The binder covers a stretch of β-strands and neighboring loops on a DUF5655 domain-containing protein from Pleurocapsales. This surface mixes hydrophobic side chains with charged ones, and the first two helices of an 81-residue minibinder lie against it.

Target sequence: MTALDKQKVQAIERNFSNVVDFLDRKLHKTNIHLKEVPCYFYQGNESKLEITVFSNPRIATIDVRMINVRNDAREPYFECSYDLADLSMTVWEKAIDDLISKTNEREKDSL

Starting binder: SKKEMIKKLAKSSLKEIRRRAKRVEKELKRKGRLSEKTLGWLDRQLALLKAAADALPDEEELQEAIREVSRRLEELRRRGQ

Backbone model:
């Protein structure tokens, strides 16, 4: 394993821990304990925010989507994936806080 | 309950994955390969489905549906590389 590979794995582990700590604080009661794939959700008026964290270094991402509460088979209102190896915690935490606020609003979906 | 929430997540995920797998197959047919983004998505869905199956050992029908979809995703991944 190269020094660069070790740095990437260490960043993933650090960011995974920080992400889970943050989500546990923000969305504690919604944590669906899937082993090694933590899942969180936040139910708003018209939409639901779902966050899935993949810790495996080969697939280390955070998948975030906002879906319609009445029809979860439709396309999500919003969908994004964040790379744990290259994550700015400050930027990411702000983005999640904004999405939680948007989920609370009765409106409006990003098209 | 947590178990019921996991079942709901698994069922919703299978539904969405089946729908999007059709788009993945079209990408594969059109381009002869899958993008890194699509391959990453396939790997993440496989990991999610495995975690759900491990958490729901007594759900025979759901287990079978997960196996069916997982086999299809593995095949798409193999063909798309």
């Amino acid at each position: 394993m190269t020094a660069l590979d070790k740095q990437k794995v260490q960043a993933i582990e650090r960011n995974f821990s920080n992400v889970v700590d943050f989500l546990d604080r923000k969305l504690h009661k919604t944590n669906i304990h899937l082993k090694e794939v933590p899942c969180y959700f936040y139910q708003g008026n018209e939409s639901k925010l779902e966050i899935t964290v993949f810790s495996n270094p080969r697939i280390a991402t955070i998948d975030v989507r906002m879906i319609n509460v009445r029809n979860d088979a439709r396309e999500p209102y919003f969908e994004c994936s964040y790379d744990l190896a290259d994550l700015s915690m400050t930027v990411w935490e702000k983005a999640i806080d904004d999405l939680i606020s948007k989920t609370n609003e009765r409106e409006k979906d990003s098209l | 309950s947590k178990k019921e929430m996991i079942k709901k997540l698994a069922k919703s995920s299978l539904k969405e994955i089946r729908r999007r797998a059709k788009r993945v197959e079209k990408e594969l047919k059109r381009k002869g390969r899958l993008s890194e983004k699509t391959l990453g998505w396939l790997d993440r869905q496989l990991a999610l489905l495995k975690a759900a199956a491990d958490a729901l050992p007594d759900e025979e029908e759901l287990q079978e549906a997960i196996r069916e979809v997982s086999r299809r995703l593995e095949e798409l991944r193999r063909r798309g590389q």

All structures and binding effects described here are computed predictions, not measurements. Every mutation is in the binder, and each mutant is built on and compared with the baseline, the best design so far.

## Mutant 1

What does R44E/L48T/A51S do to helix 2?

Result: It is predicted to destabilize the complex severely. In the starting binder, R44 forms a salt bridge with target D63, hydrogen-bonds to T61 and S81, and lies against F54. Binder L48 also rests on target F54, and A51 on L34 and V37. The mutant has no reliable pose. An acid beside D63 and polar groups on a hydrophobic patch are both plausible causes.

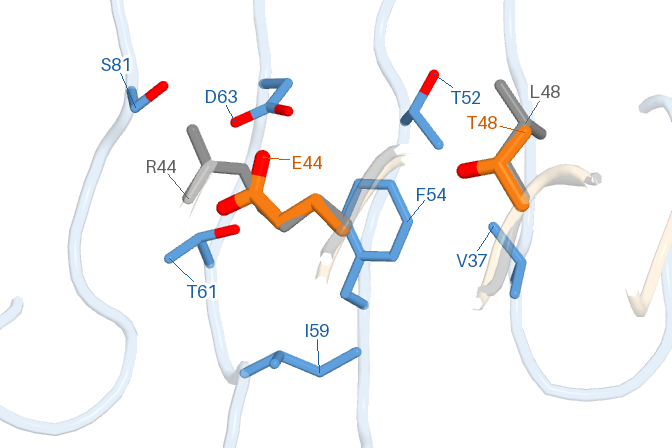
R44E and L48T, overlaid on the baseline pose near target F54, T61 and D63, with old side chains gray, new ones orange and target residues blue. These views use one predicted model apiece and draw its polar contacts as dashes; the description keeps to bonds found in a majority of the models.

## Mutant 2

How does L9V/R23Y/A47F fare?

Result: A large loss is predicted. Binder L9 had touched target C39 and A47 had touched target F54, while R23 had no steady partner. With no dependable pose for the mutant, one can only suggest that valine reaches too little or phenylalanine crowds its site.

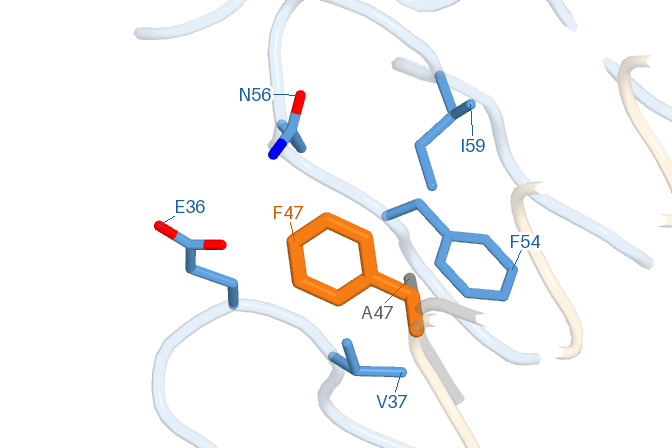
A47F with target E36, V37, F54, N56 and I59.

## Mutant 3

What happens with L9F alone, in helix 1?

Result: The mutant is predicted to bind better. Where leucine met only target C39, phenylalanine reaches I32, L34, C39 and F41. The larger ring seems to fill this hydrophobic patch more completely, outweighing a lost hydrogen bond from binder R19 to the backbone of target A73. L9F joins the baseline.

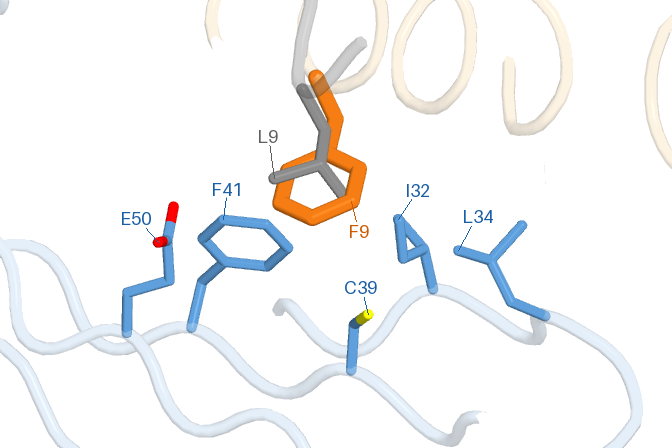
L9F with target I32, L34, C39, F41 and E50.

## Mutant 4

What is the effect of E16S/A47K/L62F?

Result: It is inferior by the score. Binder position 16 trades its salt bridge with target R65 for a hydrogen bond. K47 adds a salt bridge with target E36 and contact with V37 and I59, and binder S12 gains a hydrogen bond to target E50. Position 62, in helix 3, stays off the target. The weaker pairing with R65 may contribute, but the new contacts do not explain a loss.

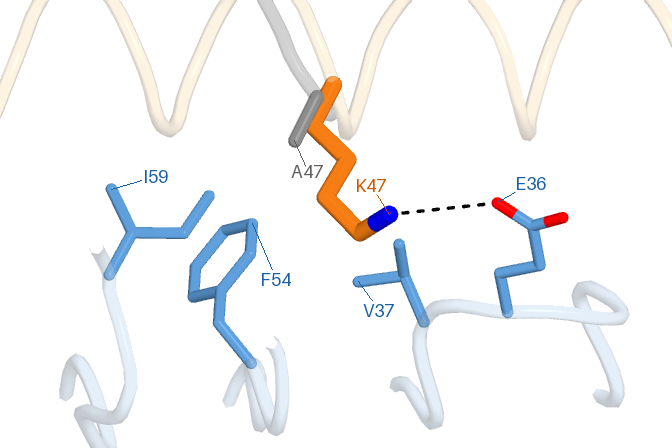
A47K with target E36, V37, F54 and I59.

## Mutant 5

How does the complex respond to F9L/R19Y/R44Y?

Result: The predicted binding is far worse, and no trustworthy pose emerges. The mutations remove the binder's F9 ring and the salt bridges from R19 to target E75 and from R44 to target D63. Tyrosine cannot supply the positive charge those acids pair with, though the loss cannot be divided among the mutations.

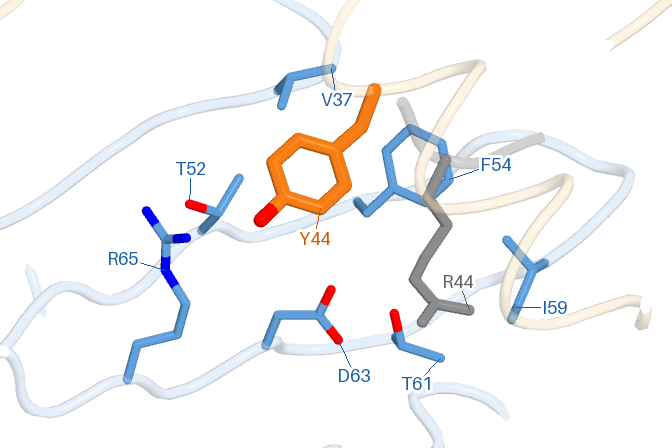
R44Y with target F54, T61, D63 and R65.

## Mutant 6

What does A47K do by itself?

Result: It is predicted to destabilize the complex greatly. The alanine sat against target F54, and the lysine mutant cannot be placed with confidence. Lysine at this position did make contacts in mutant 4, so a simple lack of room is an unconvincing explanation, and the cause remains unclear.

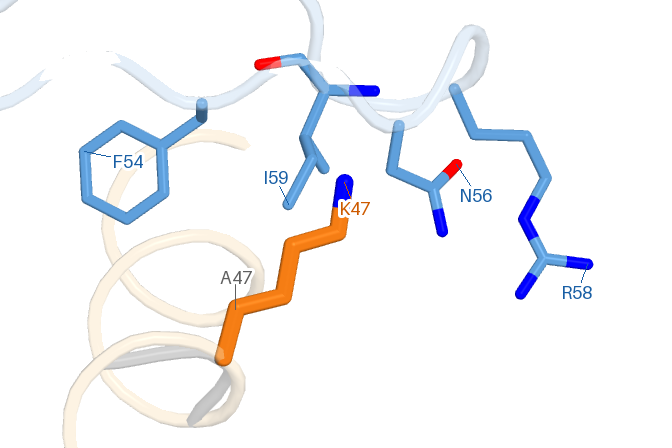
A47K, overlaid on the baseline pose, with target F54, N56, R58 and I59.

## Mutant 7

Where does K11R/L46R/A52L leave the design?

Result: It brings a predicted gain. Binder A52 only grazed target L34, whereas leucine settles against it, and binder F9 gives up its own contact there. Positions 11 and 46 have no steady target contact before or after. Added hydrophobic contact from L52 is the likeliest reason, although it is not tested alone. All three mutations are carried forward.

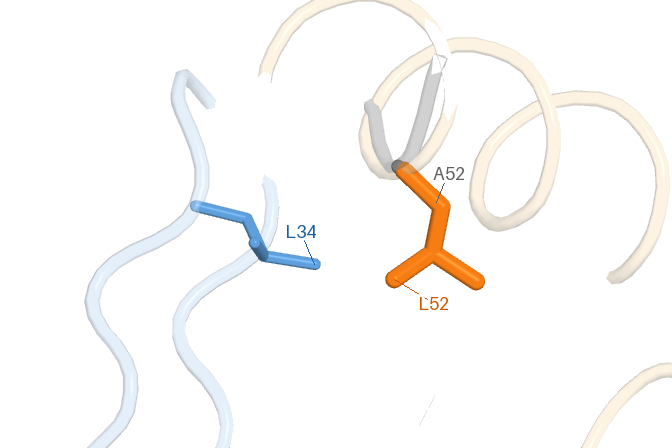
A52L with target L34.

## Mutant 8

What follows from E16Y/R23Q/R44Q?

Result: The mutant is far inferior by the score. Binder E16, R23 and R44 had formed salt bridges with target R65, E75 and D63, respectively, and all are lost. Y16 lies on target R65 and E79, Q23 has no steady partner, and Q44 hydrogen-bonds to target T61 and the I59 backbone. The binder shifts, losing contact from I6 to target L34 and from A47 to target F54. Neutral contacts apparently cannot replace this set of charge pairs.

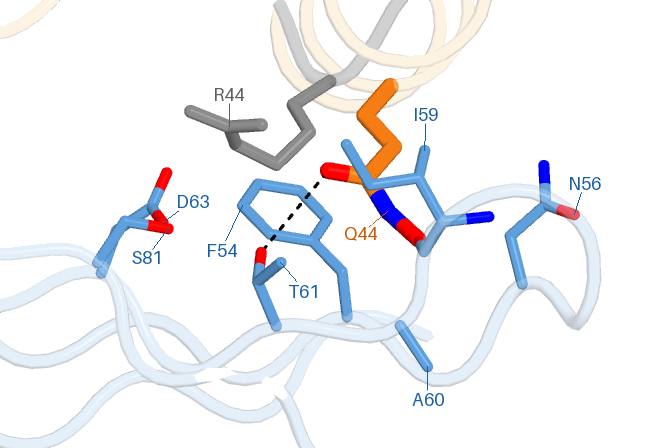
R44Q with target F54, I59, T61 and D63.

## Mutant 9

How does K2R/R23Y/A51S compare?

Result: It is predicted to bind worse. Binder position 2 loses a hydrogen bond to the backbone of target N31, and Y23 only brushes target E75, where arginine made a salt bridge. S51 stays on target L34 and V37 and adds a hydrogen bond to the K35 backbone. That bond may not repay the lost polar contacts and the cost of burying a hydroxyl.

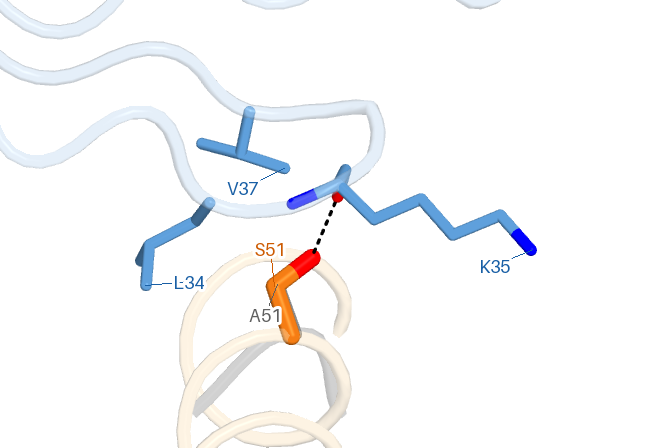
A51S with target L34, K35 and V37.

## Mutant 10

Does the charge reversal K8E matter?

Result: Predicted binding is essentially unchanged. Neither side chain at binder position 8 makes steady contact with the target, which fits the outcome. Binder E16 now lies near the like-charged target E79, at no evident cost. The baseline keeps K8.

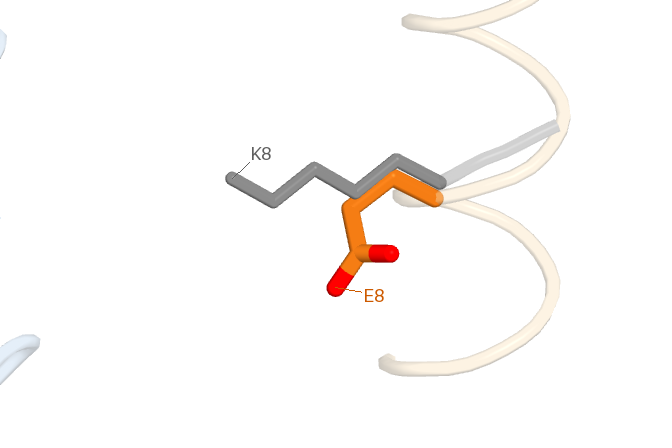
K8E, with no target residue close enough to draw.

## Mutant 11

What about the combination K8E/A47K/D54E?

Result: It is predicted to stabilize the complex. Binder K47 forms a salt bridge with target E36 and lies along V37, F54, N56 and I59, where alanine met only F54. Binder E8 and E54 just skim target K48 and K35. On helix 1, M5 gains contact with target F41, and S12 and S13 hydrogen-bond to target E50 and R65, while E16 loses its salt bridge with R65.

Lysine's hydrocarbon stem and charged tip suit a hydrophobic patch edged by an acid. Yet A47K alone brought a large predicted loss on an earlier baseline, so any benefit appears to depend on context. All three mutations enter the baseline.

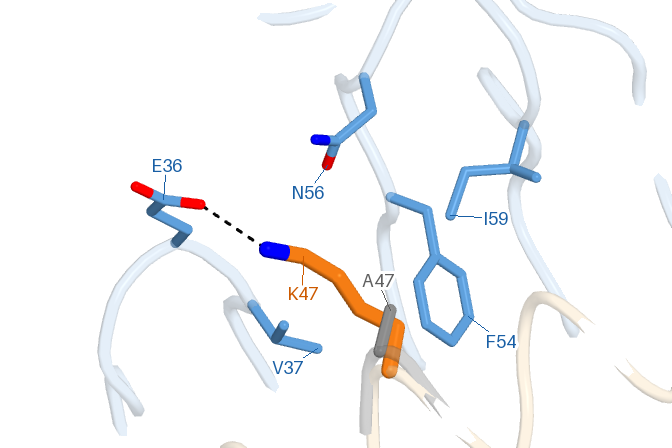
A47K with target E36, V37, F54, N56 and I59.

## Mutant 12

What does M5I/S13A/R23Y do to helix 1?

Result: A loss is predicted. Binder I5 keeps target I32 and F41 but misses T30, and A13 cannot hydrogen-bond to target R65. Position 23 exchanges a salt bridge with target E79 for a hydrogen bond and contact with E75. Binder I6, F9 and R19 each lose a contact too, suggesting that the helix fits less snugly overall.

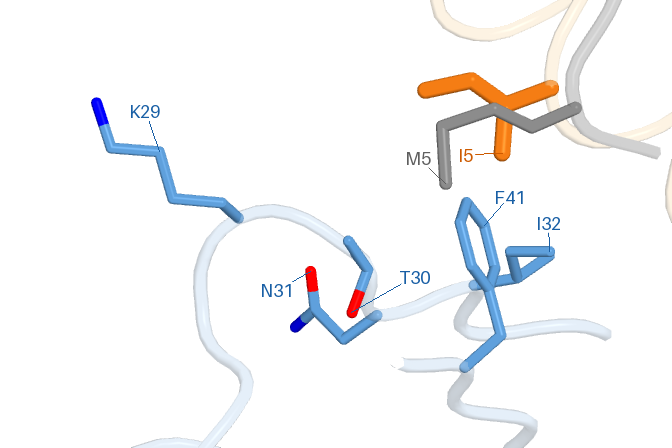
M5I with target T30, I32 and F41.

## Mutant 13

What changes with E16L?

Result: The two designs are about level by the score. In this baseline, binder E16 lies against target R65, I67 and P76 without a salt bridge, and leucine retains R65 and P76. Binder S12 loses its hydrogen bond to target E50, and R19 its contact with target E75. Bulk seems to matter more than charge at position 16 here. E16 stays.

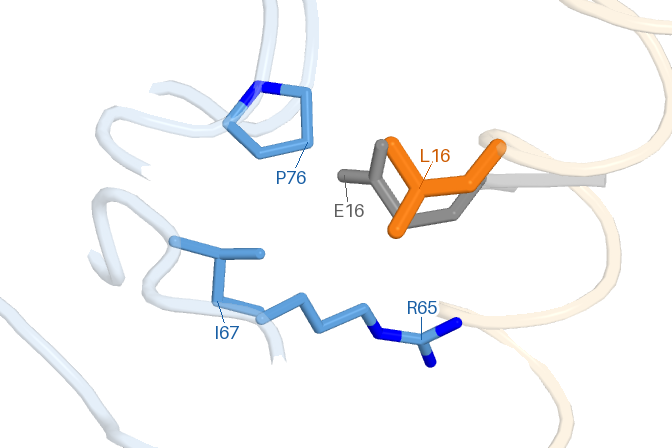
E16L with target R65, I67 and P76.

## Mutant 14

How does I6V/S13Y/R19K perform?

Result: It is predicted to bind much worse. Binder I6 had rested on target I32 and L34, S13 had hydrogen-bonded to target R65, and R19 had bonded to the backbone of target D72, A73 and R74. No credible pose remains. A shorter hydrophobe, a bulky ring replacing serine, or the loss of arginine's branched head could each be responsible.

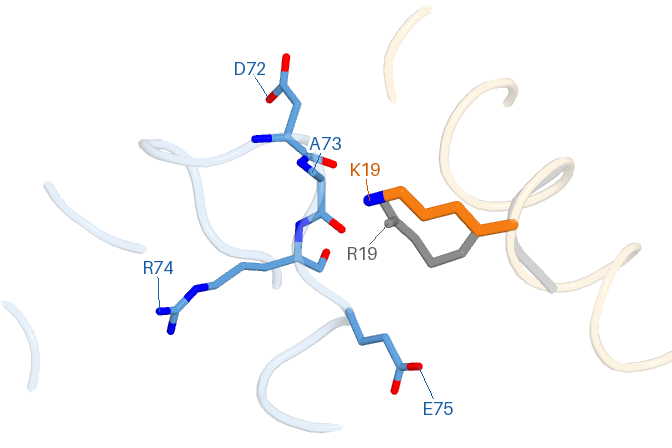
R19K, overlaid on the baseline pose, with target D72, A73, R74 and E75.

## Mutant 15

What comes of M5I/R19K/K47L?

Result: The mutations are predicted to destabilize the complex. Binder I5 again misses target T30. K19 holds only the backbone of target D72, probably because one amino group cannot span the loop as arginine does. L47 keeps target F54 and I59 but loses V37, N56 and the salt bridge with E36. Each site gives something up, so none can be singled out.

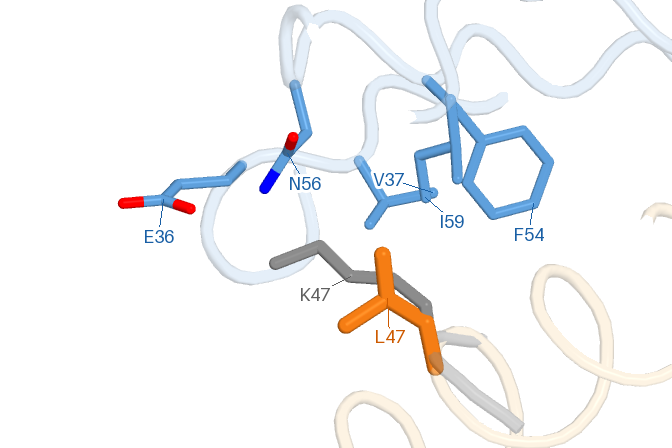
K47L with target E36, V37, F54, N56 and I59.

## Mutant 16

What is the outcome of E8Q/E16A/R44Q?

Result: The predicted loss is large. Binder position 8 still only grazes target K48, while A16 leaves target I67 and P76 and scarcely reaches R65. Q44 touches target F54 and hydrogen-bonds to T61 but loses the D63 salt bridge. Binder K15 also loses its salt bridge with target D72, and R19 and K47 lose contacts. Positions 44 and 16 are the likely sources.

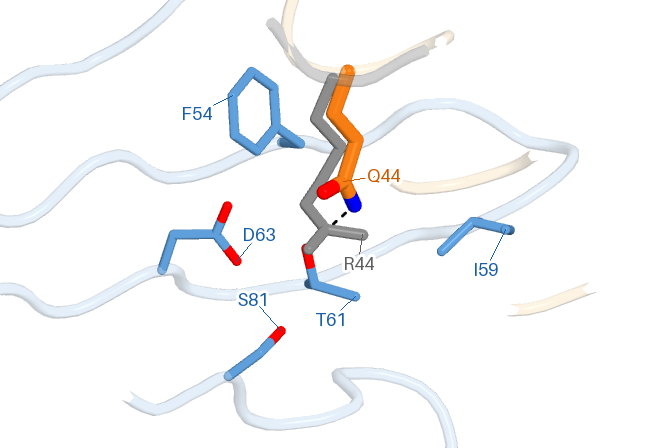
R44Q with target F54, I59, T61, D63 and S81.

## The resulting binder

The best design is mutant 11, which differs from the start by K8E/L9F/K11R/L46R/A47K/A52L/D54E. It is predicted to bind far better than the starting binder, with a confidently modelled interface.

Final binder: SKKEMIKEFARSSLKEIRRRAKRVEKELKRKGRLSEKTLGWLDRQRKLLKALAEALPDEEELQEAIREVSRRLEELRRRGQ

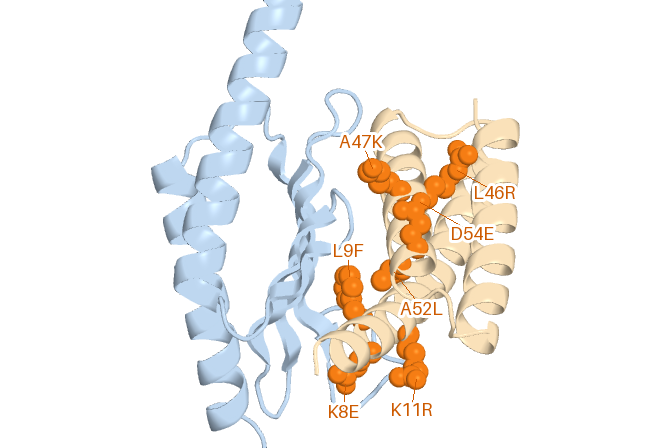
The whole final complex, with the target pale blue, the binder pale orange and side chains that differ from the start as orange spheres.

## What this target wants

The predictions favor hydrophobic side chains over the target's I32, L34, C39 and F41. Phenylalanine at binder position 9 has the clearest support, as the only gain from a single mutation. Binder M5, I6, L52 and a small A51 complete this patch, while L48 covers target F54.

Around these, the predictions favor long basic side chains: binder R44 for target D63, R19 for the backbone of target D72 to R74, R23 for target E75 or E79, and K15 for target D72. Binder K47 reaches target E36, but is favored only alongside the other retained mutations. The binder's small S12 and S13 supply hydrogen bonds to target E50 and R65, and position 16 accepts glutamate or leucine.

The main thing to avoid is replacing binder R44, since every mutant that does so has a large predicted loss. Replacing R19, R23 or S13, shortening positions 5 or 6, or shrinking position 16 also accompanies predicted losses. All of these changes come with other mutations, so their individual costs remain inferences.